Side-chain substitutions in a minibinder against gamma-glutamylcyclotransferase

The target is gamma-glutamylcyclotransferase from Herbaspirillum.

Target sequence: MDNSSNRLVPIFFYGLHMDAESLQQKGVAIRQPRLATILHHRVVVREKAMLLREKDALAYGMLYHLTHAEIDILYKHQSGYRAEAFPVNDGEHEICAISMVHIEPPLDSPIDYDYVSRLRAVLERLGFPVDHLPAQLA

Starting binder sequence: MKRGNFEVKILKEDDLAVFQFTDEDGDIYAVRARDGEFDLDRIIQFSPEEISEEDLEEIVEILEELGEEGLF

Predicted structure:
């Protein structure tokens, strides 16, 4: 019998899903999340957060453990993402984890200032730098 | 690169390598290798179902081939 419903996937979030409350509201169980980074990457934020390769940069995020079904819940209505595996530093070790990334990152997209404001609040609560975010409108 | 039924991508940082195997359904299996050894007990499975024995055997064969080629 298939027991994949209990298998946990280490997943790296770099957008609004870093927030445990947001995940809980969508029915995801919280399983000891950790602050995490991916070397040689940077998070760029315009309409949405984008995880982009950039030599010598550092992408900040949160490492969670979710079932496949929980990940499907988060992404079932979102096209344009694919799963990729990354070497993630979880604060103690480099491990393998999945992250959902844009198939074609929308680098020219307009800045969504409501999204930026929400993401800034999450980053500040988690103690992450916010210097990478677009400036807020006055 | 294509190997067997998988598209294989390798990310290497220092002494750690991450091998990503993507099948034609888009399911992903990721294997960590450190210091020339891979760890099948900690294979990452991004798939709705548990990996089949056939797919696992093929992944092991591919990893052995890549190790013989000096890729980790």
């Amino acid at each position: 019998m298939d027991n994949s419903s209990n298998r946990l996937v280490p997943i790296f979030f770099y957008g609004l899903h870093m927030d445990a409350e947001s995940l809980q509201q969508k029915g995801v169980a919280i399983r000891q999340p950790r602050l995490a980074t991916i070397l040689h990457h940077r998070v760029v934020v315009r309409e949405k957060a984008m995880l982009l390769r950039e030599k010598d940069a550092l992408a900040y995020g949160m490492l969670y453990h979710l079932t496949h079904a929980e990940i499907d819940i988060l992404y079932k209505h979102q096209s344009g993402y694919r799963a990729e595996a990354f070497p993630v530093n979880d604060g103690e070790h480099e491990i393998c984890a999945i992250s959902m990334v844009h198939i074609e990152p929308p680098l020219d997209s307009p800045i969504d200032y409501d999204y930026v404001s929400r993401l800034r609040a999450v980053l500040e609560r988690l103690g992450f730098p916010v210097d990478h975010l677009p400036a807020q409108l006055a | 690169m294509k190997r067997g039924n998988f598209e294989v991508k390798i990310l290497k940082e220092d002494d750690l390598a991450v091998f990503q195997f993507t099948d034609e359904d888009g399911d992903i299996y990721a294997v960590r290798a450190r210091d020339g050894e891979f760890d099948l007990d900690r294979i990452i499975q991004f798939s709705p179902e548990e990996i089949s024995e056939e797919d696992l055997e093929e992944i092991v064969e591919i990893l052995e081939e890549l190790g013989e080629e000096g890729l980790f």

Nothing here has been measured: every structure and every effect on binding is a computed prediction.

1. L11Y is predicted to bind on par with the starting design, which remains the working design. On binder strand 2, leucine rests against target F86 and P87. Tyrosine keeps P87, trades F86 for target H41 and hydrogen-bonds to the backbone of target L39, so gains and losses may cancel.

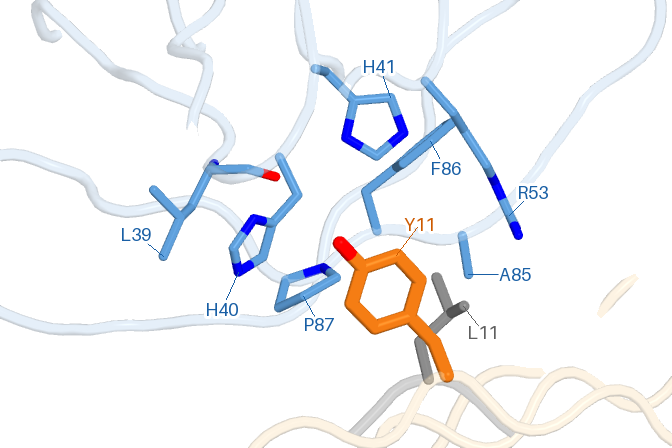
L11Y near target L39, H41, F86 and P87, with the old side chain gray, the new one orange and target residues blue. Dashes in these pictures mark polar contacts in a single prediction; the description keeps to bonds found in a majority of the models.

2. I28V is expected to strengthen the complex and is carried forward. This strand 4 position touches target A83 with either side chain, while binder F46 gains contact with target M100. The smaller valine may let that ring settle more fully.

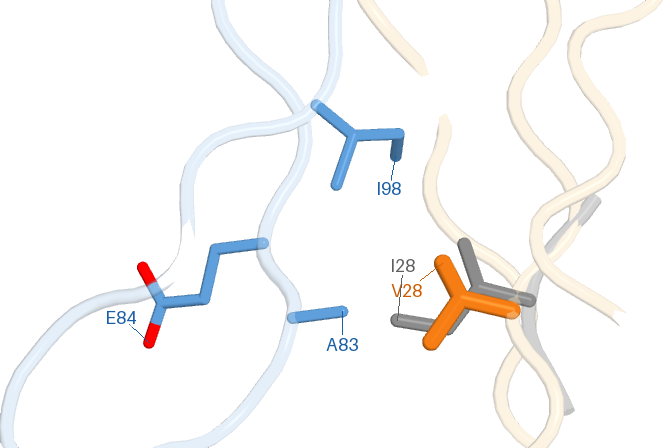
I28V beside target A83, E84 and I98.

3. The predicted affinity of L16F comes out even with the working design, so leucine stays. From strand 3, phenylalanine keeps target E94 and adds P87, but binder E13 loses target H40, perhaps offsetting the gain.

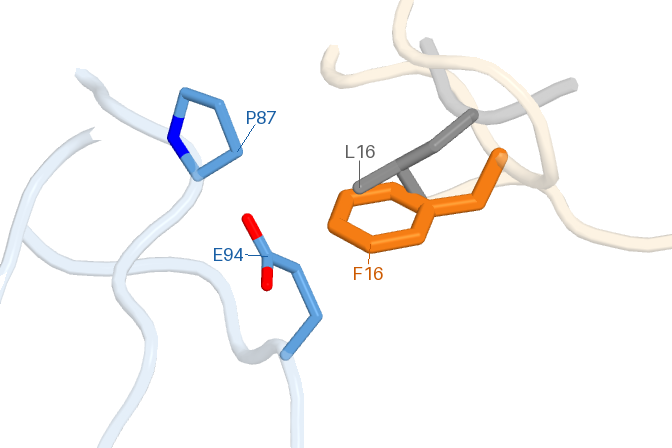
L16F beside target P87 and E94.

4. The model estimates that I44V greatly diminishes binding, and it is set aside. Isoleucine on strand 6 fits against target P10, C96 and I98. Valine is only one carbon smaller, yet the mutant cannot be placed reliably, leaving no new contacts to explain the loss.

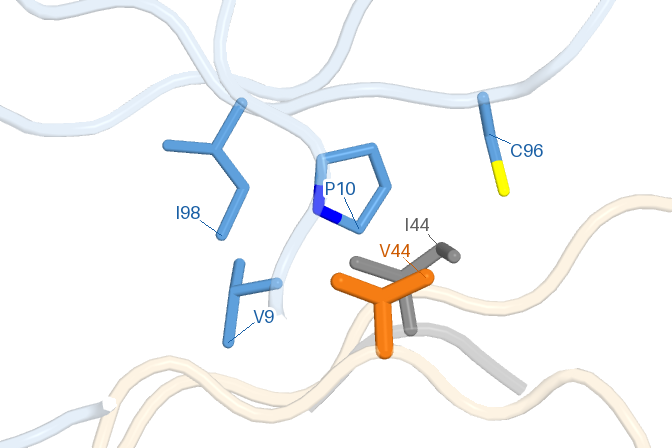
I44V among target P10, C96 and I98.

5. Predicted affinity following E13V turns out higher, and the substitution is kept. Glutamate on strand 2 touches target H40 and pairs with target R53, whereas valine finds a nonpolar partner in target P87. Binder I43, Q45 and E50 also pick up target M1 or N3, although E50 loses its salt bridge to target R7. Either region could supply the benefit.

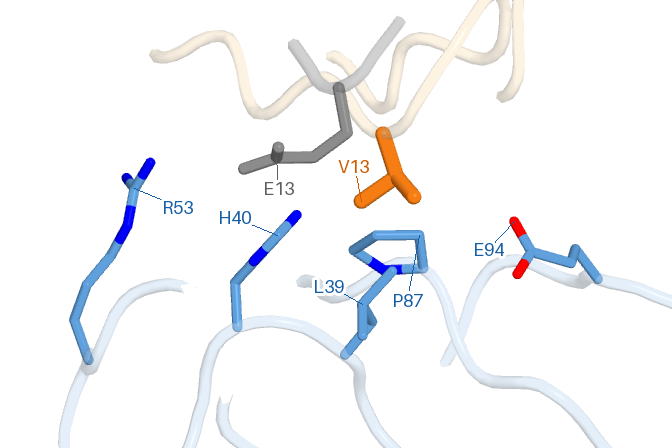
E13V near target H40, R53 and P87.

6. L56F is predicted to bind more loosely than the working design and is dropped. Both side chains reach target M1 from binder helix 1, so the contacts do not explain the difference.

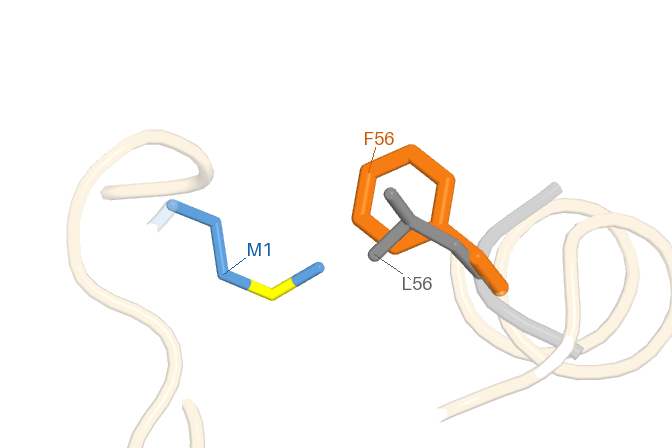
L56F beside target M1.

7. I43F is expected to weaken the complex, so isoleucine stays. This loop residue lies against target M1, while phenylalanine finds no lasting partner. Binder Q45, E50 and I51 all release target N3, and new bonds to target S4 and R7 apparently fail to compensate.

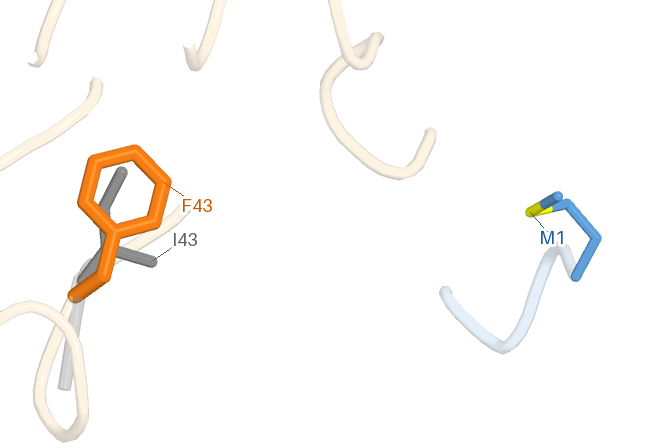
I43F beside target M1.

8. The predicted affinity of F46Q+E49D comes out far behind, and neither substitution is kept. On strand 6, F46 nestles among target H68, I71, A83, I98 and M100, whereas binder loop residue E49 only grazes target R7. The mutant has no dependable bound structure. Loss of the ring is the likelier cause, though the pair does not isolate it.

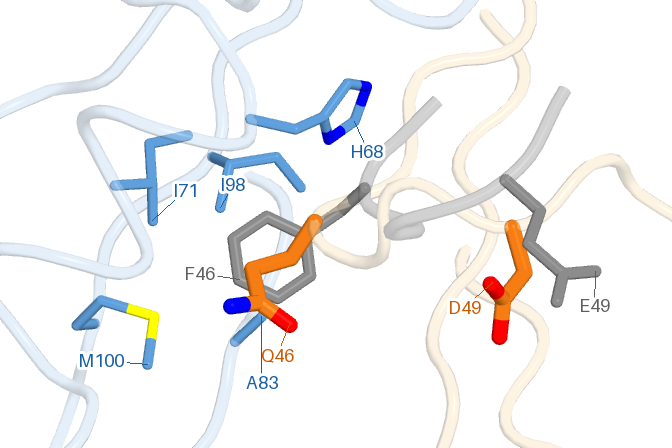
F46Q+E49D with target H68, I71, A83, I98 and M100.

9. The model estimates that F46H sharply diminishes binding, so phenylalanine stays. Again the binder's placement becomes uncertain. Histidine retains a flat ring but is smaller and more polar, which suggests that this largely nonpolar target pocket needs a hydrophobic occupant.

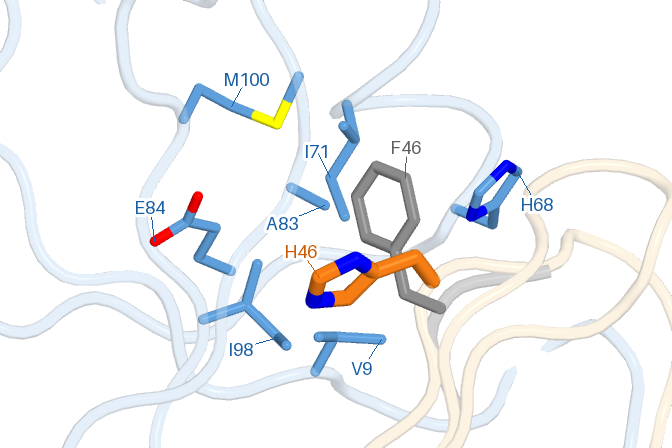
F46H laid onto the earlier design's pose, among target H68, I71, A83, I98 and M100.

10. Predicted affinity following Q20M turns out far lower, and the mutant is discarded. Glutamine on strand 3 touches target A85 and hydrogen-bonds to its backbone. Methionine has no amide to make that bond, which may be why no convincing complex emerges.

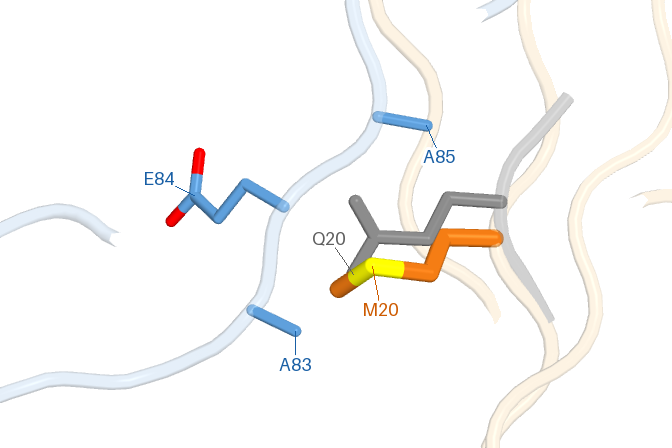
Q20M beside target A83, E84 and A85.

11. I44V+E50P is predicted to bind more tightly and becomes the working design. Valine keeps target P10, C96 and I98, and the loop proline keeps target N3 and S4. Binder Q45, S47 and E49 gain hydrogen bonds to target R7, while Q45 gives up its backbone bond there. The contrast with mutant 4 suggests that valine depends on context, which now includes both E13V and E50P.

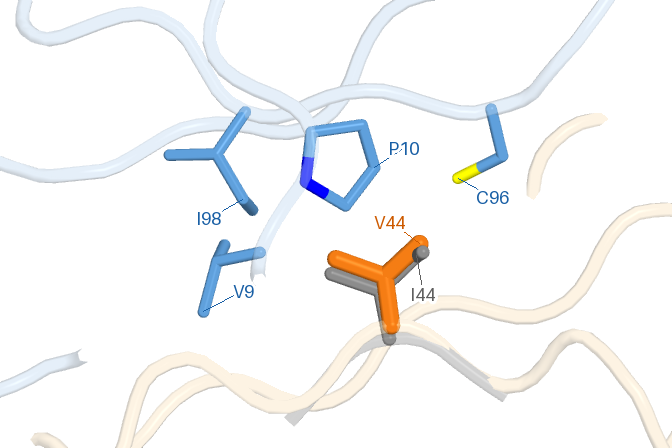
I44V with target V9, P10, C96 and I98.

12. S47Y is expected to weaken the complex greatly and is rejected. The loop serine makes backbone hydrogen bonds with target R7 and H68, plus a further bond to R7. Tyrosine keeps only the backbone bond to R7, and binder Q45 loses its own bond to that arginine. A bulky ring probably disturbs this compact network.

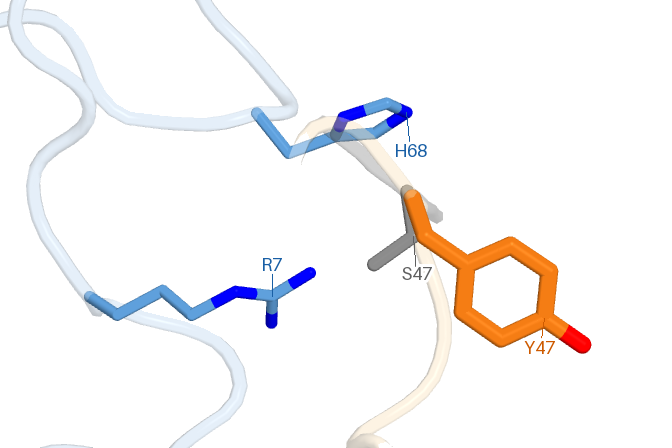
S47Y near target R7 and H68.

13. The predicted affinity of R32Y comes out behind, so arginine stays. From strand 4, arginine hydrogen-bonds to the backbone of target E94. Tyrosine instead leans on target E94 and C96, and binder V18 loses target F86. The new packing seems a poor replacement.

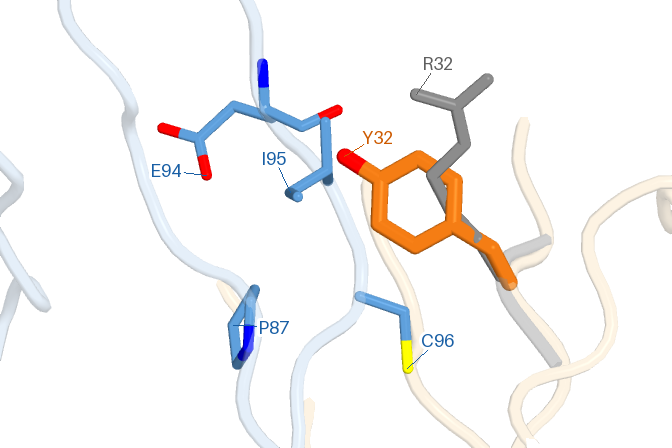
R32Y near target E94 and C96.

14. The model estimates that Q45E diminishes binding, and it is not adopted. Glutamine on strand 6 hydrogen-bonds to both target N3 and R7. Glutamate forms a salt bridge with R7, but binder I43, P50 and I51 lose contacts with target M1 or N3. Holding the target's N-terminus appears to matter more than the charge pair.

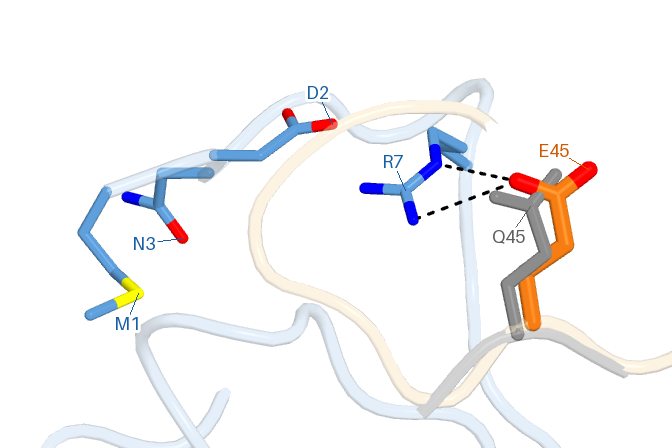
Q45E near target M1, N3 and R7.

15. Predicted affinity following P50E turns out essentially unchanged, so proline stays. Both residues touch target N3 and S4, although the hydrogen bonds to target R7 revert to their earlier pattern. Proline thus seems to shape that network without being required for the gain in mutant 11. The contacts leave unexplained why binder V44 fares so differently in mutant 4.

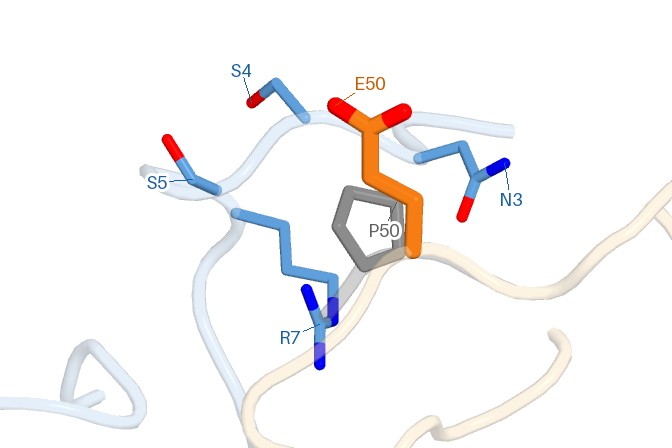
P50E near target N3, S4 and R7.

16. L11K is predicted to bind more tightly and enters the working design. Lysine preserves leucine's packing against target F86 and P87, and adds a salt bridge to target E84 and a hydrogen bond to the backbone of target A85. Its hydrocarbon stem and charged tip appear to suit this mixed surface, even though binder V18 loses contact with A85.

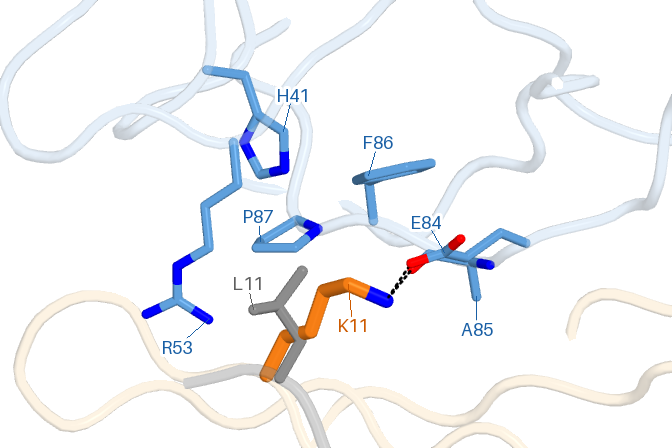
L11K beside target E84, A85, F86 and P87.

17. V44L+S47Q is expected to weaken the complex severely, and both are dropped. Leucine keeps valine's partners and adds target A97. Glutamine retains the backbone bonds but lacks serine's extra bond to target R7. Binder Q45 also loses its bond to R7, and binder F46 and P50 part from target H68 and S4, respectively. Either larger side chain could be responsible.

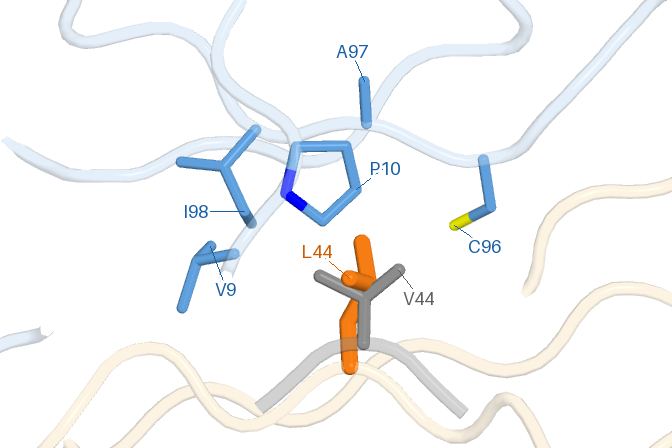
V44L among target P10, C96, A97 and I98.

18. The predicted affinity of Q20H+P48Y comes out behind, leaving the working design as it is. Histidine still touches target E84 and A85 but loses the hydrogen bond to the A85 backbone. In the binder loop, tyrosine meets target H68 as proline does. The missing bond fits mutant 10, but the two effects cannot be separated.

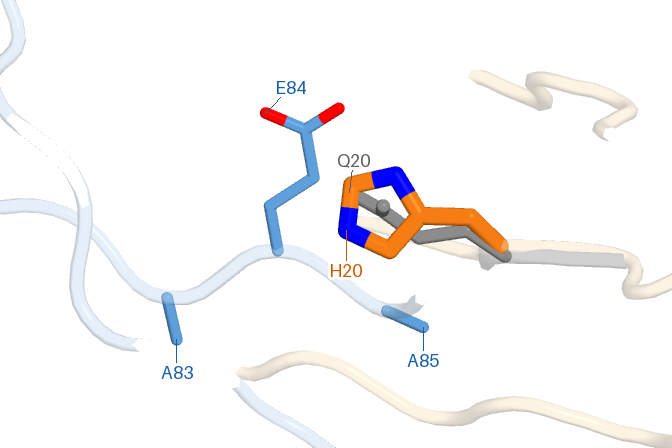
Q20H beside target A83, E84 and A85.

The best design carries L11K+E13V+I28V+I44V+E50P. Its interface is modelled with confidence, and it is predicted to bind far better than the starting design.

Final binder sequence: MKRGNFEVKIKKVDDLAVFQFTDEDGDVYAVRARDGEFDLDRIVQFSPEPISEEDLEEIVEILEELGEEGLF

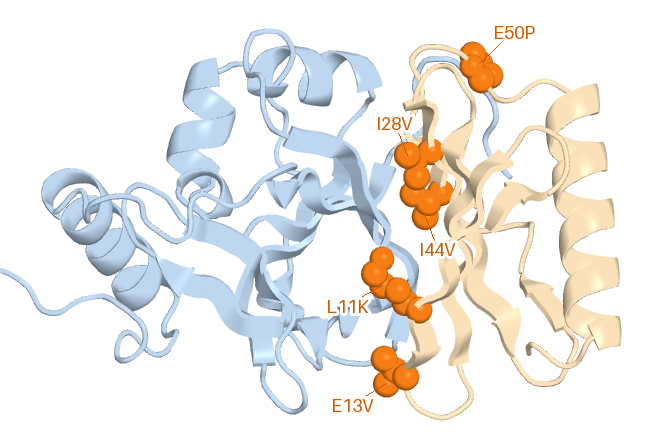
The final complex, with the target pale blue, the binder pale orange and side chains that differ from the start as orange spheres.

The predictions favor a hydrophobic anchor, binder F46, in the pocket formed by target H68, I71, A83, I98 and M100, supported by a small valine at binder position 28. Binder position 44 covers target P10, C96 and I98 with isoleucine or, depending on the surrounding sequence, valine. Along the target strand from E84 to P87, the preferred binder residues are K11 for packing and charge pairing, V13 for nonpolar contact and Q20 for a hydrogen bond to the backbone. Binder R32 similarly holds the backbone of target E94.

At the target's N-terminus, the predictions favor binder I43 and L56 against target M1, a neutral Q45 linking target N3 and R7, and a small S47. Binder position 50 accepts proline or glutamate. They disfavor polar replacements for binder F46, aromatic rings at binder positions 32, 43, 47 and 56, and trading existing hydrogen bonds for extra bulk.